The target was pyridoxal phosphate homeostasis protein from Francisellaceae.

Target sequence: MIDKEFIQKSYTSIMQNIDSKARLLAVSKYQSIDKIEYLAGLGQLDFGENYFQELEQKAQKLPHLRWHFIGSLQSRKIKHIVKYASSIQSVENIEHLEKIDKAAGQIAKIVDVFLQINIDDDINKSGFESTQLEEVVASIMKAKSFMNLKIVGLMCIPAKTNAPEKSFAKMKHFFDTVNSRLNDDLKLSRLSMGMSADYRLAIQYGSTDVRVGSSLFGARAT

Starting binder sequence: PTEEEIDGLDDERTRLHQELVRAALELDAIAGSGDEARGAATQERFDRAEALYDEVDAAYNRAKEQ

A model of the two together, with the target as the first chain:
């Protein structure tokens, strides 16, 4: 049984707060198909999943939705993720890009990619380190030769111990610096940062994609 | 860390993830039933599994980088 009134009120409120300035990714990890179907019926098309097994099960039942993989990317799972994902936001090296391109080409698909930046250099987080600007630029330039993916942006998950505005400012600067190094045909257009507690602030710092989970889908118990 | 140790961390992530999905579905099934004791117990199972998942995931990511 799902609390439809809660989901409707949360979705309406979040979409009003976003005010068309960013795209909402509804983070659906641990959520039932019924909750996802209800939210999709309200107009949400973009859903984020952290784990391949949930992505596969949900995308098979709801193939008309846009599925985004936002969890830790294991090389051995890439071809399976590519089958269902419209985008992958957790790419952290050129090996990932090569495997995504190969897998997408085998099924005549083009996958949108975000490079994940560990902007706060948290040892517990994935991504390019904040000092690896040249490697990020080189990866984007190399990806011009990949026909089956498009690097559209950067993603970060700031460390919880930092003030969020400080991390967002640092990430925006990193994003702009990367773009300053790229020709117009390679310019990145998307910046994925901001979650339930801070997506409004992230939008103020230039986020184009925000990721909201349990505050959208409601409590699990009364 | 060996490749076997990394695979072991990944297997534990999978096991904990399956527990998280089961607990979340149970919470949805009992939502609004008024069974506060079952709801609280299931929420505690979810919270513990999530904390353990986060620890194992962090260890996995560190092991991959070495």
């Amino acid at each position: 049984m799902i609390d439809k009134e809660f989901i409707q009120k949360s979705y309406t409120s979040i979409m009003q707060n976003i005010d068309s300035k960013a795209r909402l990714l509804a983070v659906s990890k641990y959520q039932s198909i019924d909750k996802i179907e209800y939210l999709a019926g309200l107009g949400q098309l973009d859903f984020g999943e952290n784990y391949f097994q949930e992505l596969e099960q949900k995308a098979q039942k709801l193939p008309h939705l846009r599925w985004h993989f936002i969890g830790s990317l294991q090389s051995r799972k890439i071809k399976h993720i590519v089958k269902y994902a419209s985008s992958i936001q957790s790419v952290e090296n050129i090996e990932h890009l090569e495997k995504i391109d190969k897998a997408a080409g085998q099924i005549a698909k083009i996958v949108d990619v975000f490079l994940q930046i560990n902007i706060d250099d948290d040892i517990n987080k994935s991504g390019f380190e904040s000092t690896q600007l040249e490697e990020v630029v080189a990866s984007i330039m190399k990806a011009k030769s990949f026909m089956n993916l498009k690097i559209v942006g950067l993603m970060c998950i700031p460390a919880k111990t930092n003030a969020p505005e400080k991390s967002f400012a640092k990430m925006k600067h990193f994003f702009d610096t990367v773009n300053s190094r790229l020709n117009d045909d390679l310019k990145l257009s998307r910046l994925s940062m901001g979650m339930s507690a801070d997506y409004r602030l992230a939008i103020q710092y230039g986020s184009t994609d925000v990721r909201v989970g349990s505050s959208l889908f409601g409590a699990r118990a009364t | 860390p060996t490749e076997e140790e990394i695979d072991g961390l990944d297997d534990e992530r999978t096991r904990l993830h399956q527990e998280l999905v089961r607990a979340a579905l149970e919470l949805d099934a009992i939502a609004g039933s008024g069974d506060e004791a079952r709801g609280a117990a299931t929420q505690e199972r979810f919270d513990r599994a999530e904390a353990l998942y986060d620890e194992v995931d962090a260890a996995y990511n560190r092991a991959k980088e070495q």

All structures and binding outcomes described here were computed predictions, not measurements.

The first variant, Y53M+N61V, changed the binder's second helix. Y53 had only grazed target Y51, while N61 had formed a hydrogen bond with target S126. Predicted binding was greatly improved, and this variant became the current lead. M53 settled against target Y51, and V61 lay along target loop residues N124, K125 and S126. Closer nonpolar packing probably outweighed the lost hydrogen bond, although the gain could not be divided between the two mutations.

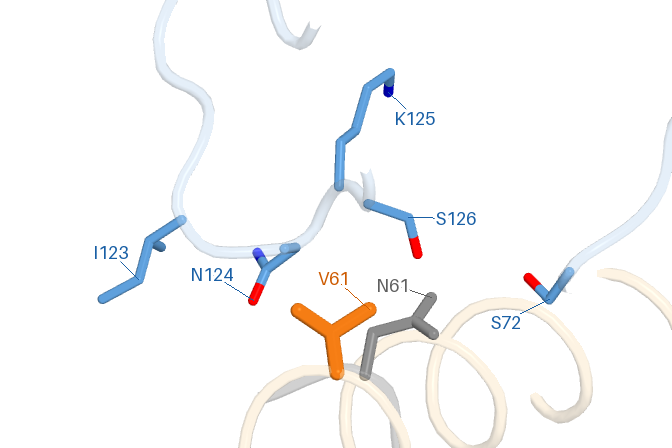
N61V is shown with the old side chain in gray, the new one in orange and target residues, including N124, K125 and S126, in blue. These views use one predicted model apiece and draw its polar contacts as dashes; some don't hold up in repeat predictions, and the text doesn't count them.

E65K reversed a charge near the end of the second helix, where the binder's glutamate had sat close to target E129. The calculation favored the mutation, and it was carried forward. K65 formed a salt bridge with E129 and hydrogen bonds to the backbone of target D122, I123 and K125. The likely benefit was an exchange of repulsion for attraction, since a lysine amino group suits both a carboxylate and the exposed carbonyls of a loop.

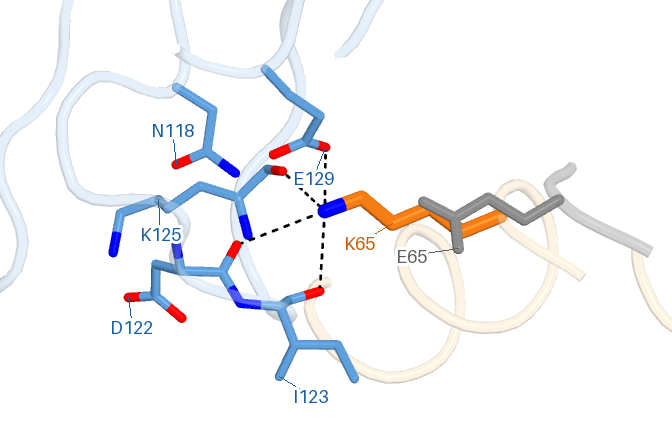
E65K is shown with target N118, D122, I123, K125 and E129.

G39Y placed a large ring on the second helix, where glycine had made only glancing contact with target A221. Predicted binding was essentially unchanged, and the current lead kept G39. The tyrosine leaned on target R220 and hydrogen bonded to its backbone. These added contacts brought no evident gain, perhaps because holding a loop near the end of a chain in place carries its own cost.

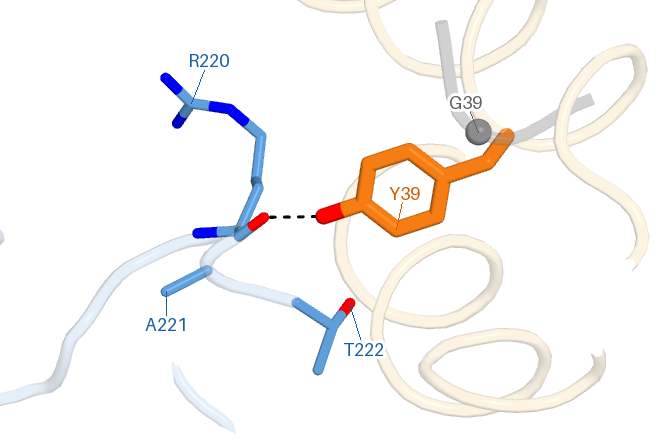
G39Y appears beside target R220, A221 and T222.

In the first helix, L27D replaced a leucine that had rested against target R220 and A221. The mutation was computed to be neutral and was not adopted. D27 stayed against R220 without forming a salt bridge. Elsewhere, binder D7 gained contact with target R76, and binder D10 traded its hydrogen bond to target Q74 for packing. The leucine appeared dispensable, though these distant shifts may have offset its loss.

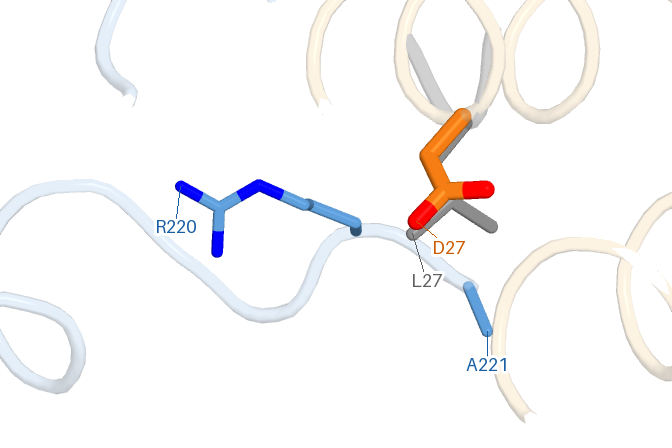
L27D is drawn with target R220 and A221.

L27F put an aromatic ring in place of the same leucine beside target R220 and A221. This was predicted to weaken binding, so L27 stayed. F27 kept contact with R220 but not A221. Because aspartate had also lost A221 without penalty, a poor fit of the bulky, rigid ring was the more plausible explanation.

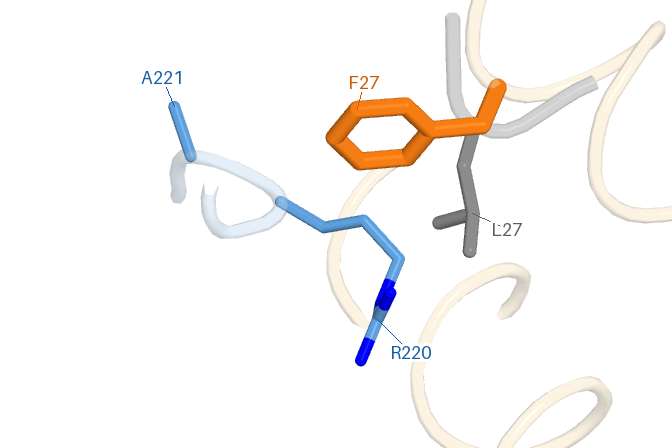
L27F is drawn with target R220 and A221.

A24V enlarged a first-helix alanine that had touched target Y30 and R220. The calculation showed no clear preference, and the current lead was retained. V24 contacted only Y30, while binder H17 and V21 also came against that ring and binder R13 reached target Y51. The site seemed to accommodate a small branched side chain by redistributing its contacts.

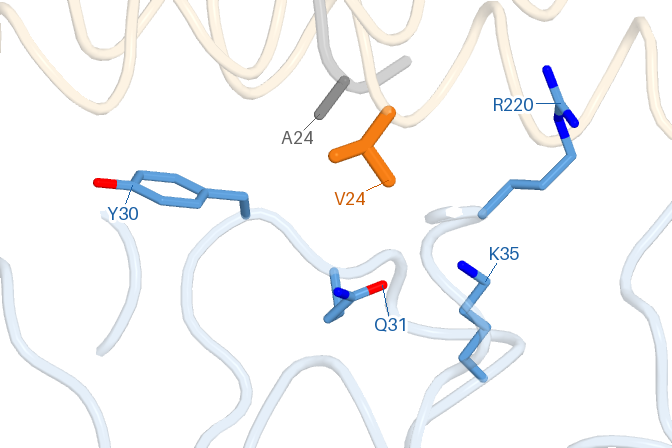
A24V appears among target Y30, Q31, K35 and R220.

R62L removed a second-helix arginine that had lain against target I123 and hydrogen bonded to target N124. Predicted binding stayed about the same, and R62 was kept. Leucine preserved the I123 contact but not the hydrogen bond. Binder K65 also lost its bond to the backbone of target D122, while binder D7 and D10 gained packing around target R76. Nonpolar contact with I123, which either side chain can supply, may have been the main contribution of this position.

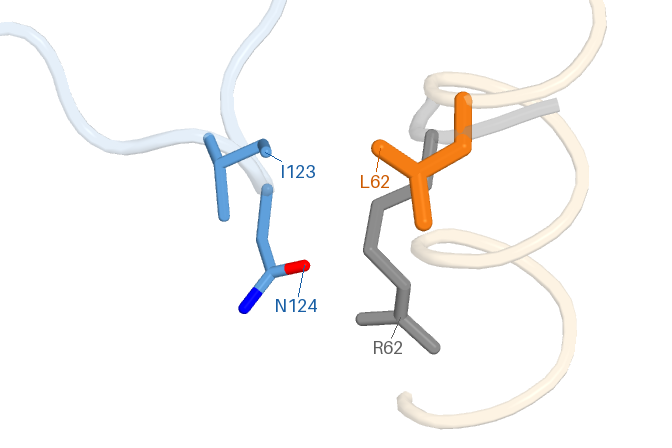
R62L is shown next to target I123 and N124.

A24T+L27G altered both the alanine touching target Y30 and R220 and the leucine touching target R220 and A221. The pair was computed to be neither favorable nor unfavorable and was set aside. T24 remained on Y30, G27 scarcely reached R220, and binder H17 and V21 gained contact with Y30, as did binder L25 with target S32. The result again suggested that position 27 needed little side chain, at least when neighboring residues could pack more closely.

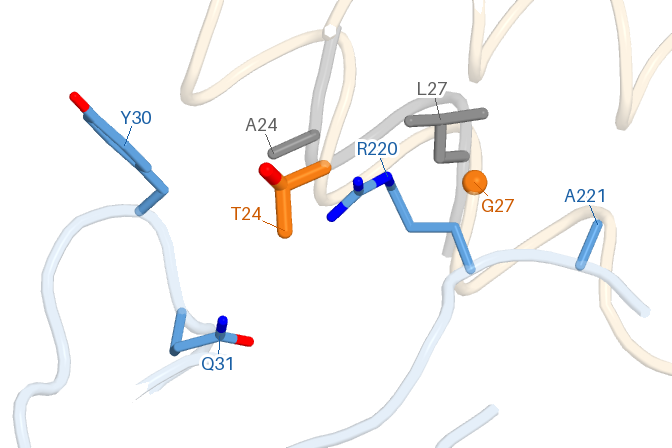
A24T+L27G is shown with target Y30, Q31, R220 and A221.

D28N+E50H replaced an acid on each helix. D28 had formed a salt bridge with target K35, whereas E50 had merely brushed target Y30. The calculation disfavored this variant, leaving the current lead in place. N28 made only faint contacts with target M1, S32, K35 and R220, and H50 remained marginal at Y30. Losing the charge at position 28 was the likelier cause, though it was not isolated, and a new salt bridge from binder D11 to target R76 did not make up the difference.

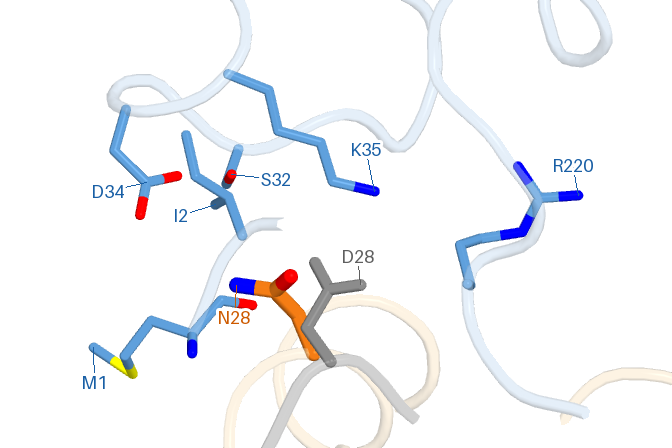
D28N appears with target M1, I2, S32, D34, K35 and R220.

F46E+K65Q changed two distant sites on the second helix. F46 had nestled against target Y30 and R220, and K65 had engaged target E129 and the nearby loop backbone. Predicted binding was sharply reduced, and neither mutation was kept. The binder could not be placed reliably on the target, so no new contacts could be read. Putting a charge into an aromatic contact and removing a salt bridge could both have contributed.

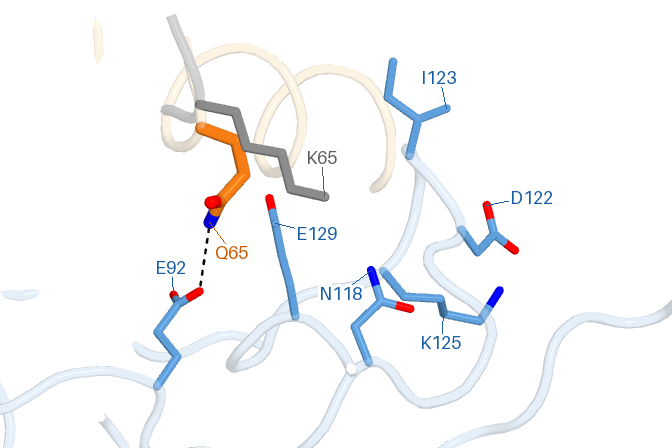
K65Q is drawn with target residues including D122, I123, K125 and E129.

In D10S+A58L, the first-helix aspartate had made a hydrogen bond to target Q74 and a salt bridge to target R76, while the second-helix alanine had touched target N124. The combination was computed to be unfavorable and was dropped. S10 hardly reached either partner, and L58 simply maintained the N124 contact. The loss of the aspartate's polar interactions offered the simplest explanation, although a cost from the larger leucine could not be excluded.

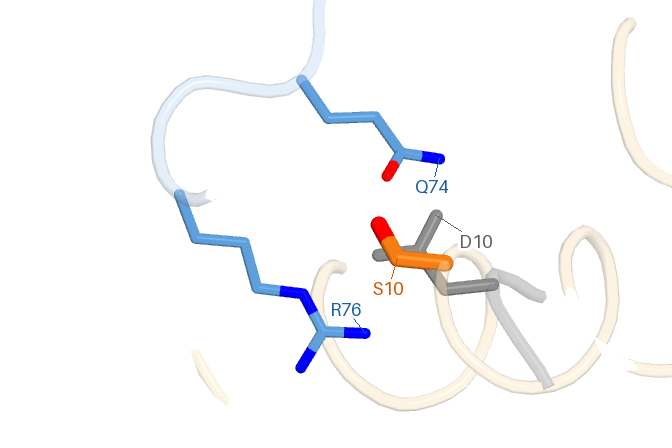
D10S is shown beside target Q74 and R76.

D10Q+V21H+M53Y replaced the same aspartate at target Q74 and R76, a first-helix valine against target E54, and the methionine against target Y51. Together they were predicted to weaken binding, and the current lead stood. Q10 still hydrogen bonded to Q74 but had no charge to pair with R76, while H21 and Y53 kept their predecessors' partners. Both variants at position 10 thus pointed to the salt bridge, though each carried other mutations, here including a return to the starting tyrosine.

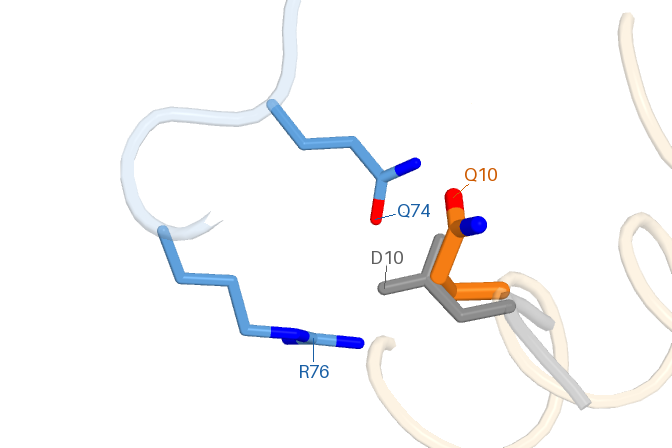
D10Q is shown beside target Q74 and R76.

Q43G+V61M lay within the second helix, where Q43 had skimmed target R220 and A221 and V61 had fitted against target N124 and K125. Predicted binding was reduced, so both residues were retained. G43 had no lasting target contact, and M61 touched target S72 and N124 but left K125. A compact valine may have suited this loop better than a long, flexible methionine, and glycine may also have destabilized the helix.

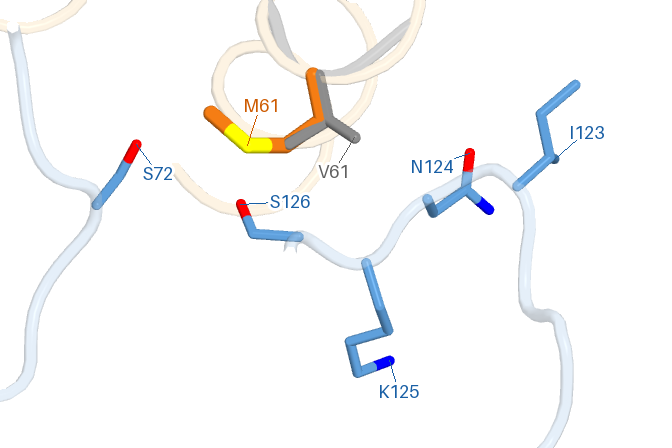
V61M appears with target S72 and residues I123 through S126.

D28L exchanged the aspartate paired with target K35 for a nonpolar side chain of similar shape. The calculation strongly disfavored it, and it was not carried forward. L28 contacted target M1, and binder A31 reached target A221, but the salt bridge was gone. As a single mutation, this gave the clearest indication that nonpolar contact could not substitute for an acid at position 28.

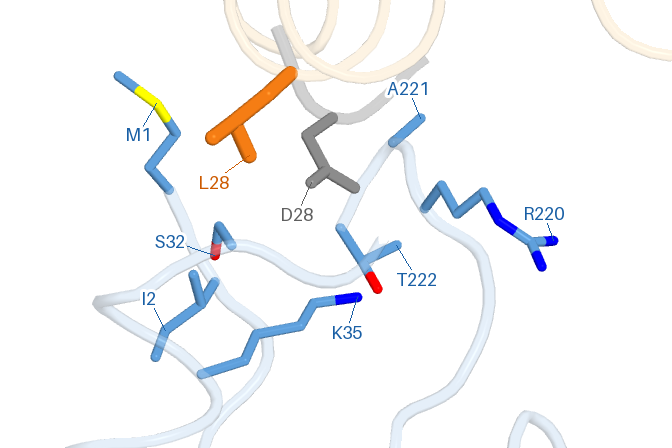
D28L is drawn with target residues including M1, I2, S32 and K35.

L27Y+D28W introduced adjacent aromatic residues in place of the leucine at target R220 and A221 and the aspartate at target K35. This variant was computed to be unfavorable, and the current lead remained. Y27 made little contact with R220, while W28 spread over target Y30, Q31 and S32 with no salt bridge. The outcome agreed with the earlier costs of a ring at position 27 and a missing acid at position 28, without separating them.

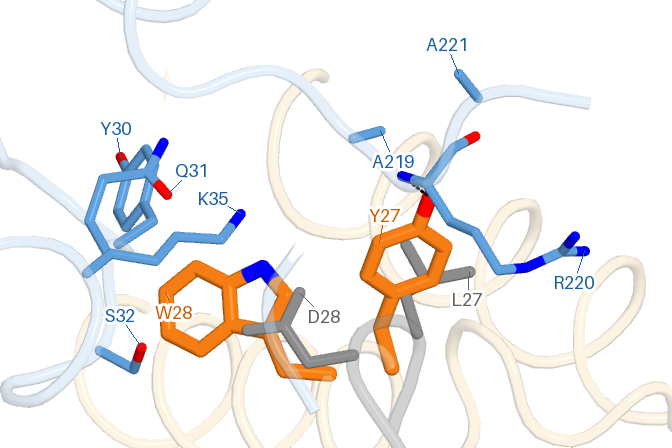
L27Y+D28W is shown with target residues including Y30, Q31, S32, K35 and R220.

D28E+Y60F lengthened the acid paired with target K35 and removed the hydroxyl from a second-helix tyrosine that had only grazed target Q74. The pair was predicted to strengthen binding and became the current lead. F60 lay against target S72, L73 and Q74. E28 gave up the K35 salt bridge, instead contacting target M1 and I2 and hydrogen bonding to target S32, despite the like charge of target D34 nearby. Binder D7 also gained contact with target R76. Better seating of the ring, the glutamate's new partners, or both could have explained the gain.

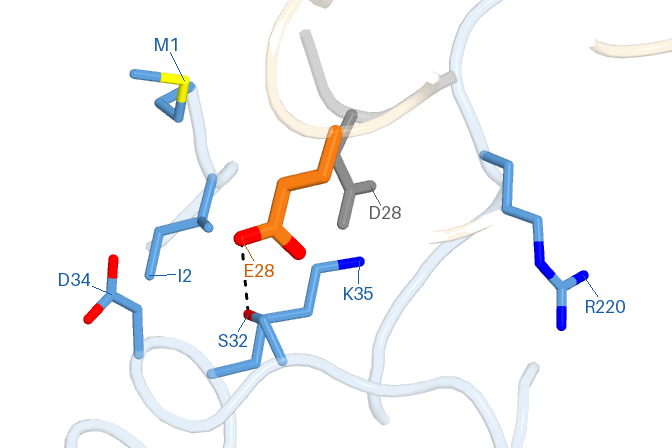
D28E appears with target M1, I2, S32, D34, K35 and R220.

Q18M+L20G+M53T involved both helices. Q18 had lacked a stable target partner, L20 had rested on target Y30, and M53 had contacted target Y51. Predicted binding was improved, and all three mutations were kept. M18 reached target Q53, G20 largely withdrew from Y30, and binder T53 stayed against Y51. Binder R13 moved against target Y51 and S72 and hydrogen bonded to the S72 backbone, while binder H17 lost packing with target E54 and binder D57 lost its hydrogen bond to Y51. The new methionine contact and a resettling around smaller side chains may have helped, but no single mutation could be credited.

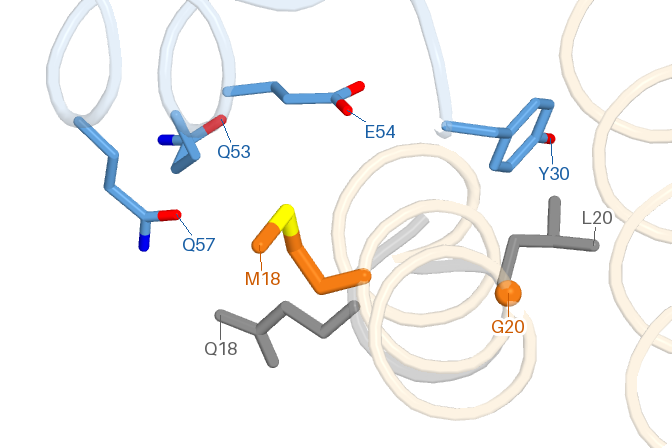
Q18M+L20G is shown with target Y30, Q53, E54 and Q57.

That variant was the best overall. It differed from the start by Q18M+L20G+D28E+Y53T+Y60F+N61V+E65K, with greatly improved predicted binding and a confidently modelled interface.

Final binder sequence: PTEEEIDGLDDERTRLHMEGVRAALELEAIAGSGDEARGAATQERFDRAEALTDEVDAAFVRAKKQ

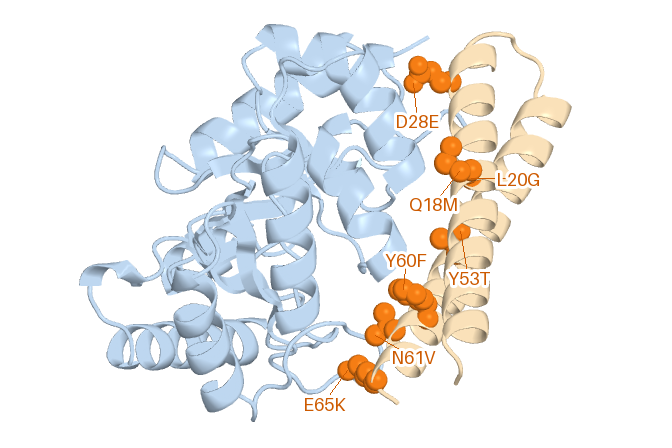
The whole final complex is shown with the target in pale blue, the binder in pale orange and the side chains that differ from the start as orange spheres.

Against this target, the predictions favored a binder with well-matched polar groups at both ends of the interface. These were an aspartate at binder position 10 facing target R76 and K77, a lysine at 65 facing target E129, and an acid at 28, either aspartate paired with target K35 or glutamate reaching target S32. Single mutations supported the choices of K65 and an acid at 28, whereas the case for D10 rested on combinations.

The calculation also favored close packing on the target's loops: binder F46 against target Y30 and R220, methionine or threonine at 53 against target Y51, phenylalanine at 60 along target S72 to Q74, and valine at 61 against target N124 and K125. Methionine at 18 added contact with target Q53 on a helix. All of these preferences were inferred from variants with several mutations.

Binder positions 24, 39 and 62 tolerated the substitutions tried without predicted gain, and position 27 accepted smaller residues. The predictions argued against an aromatic ring at 27, an uncharged residue at 28 and an acid at 65, and less directly against removing the charge at 10 or introducing one at 46.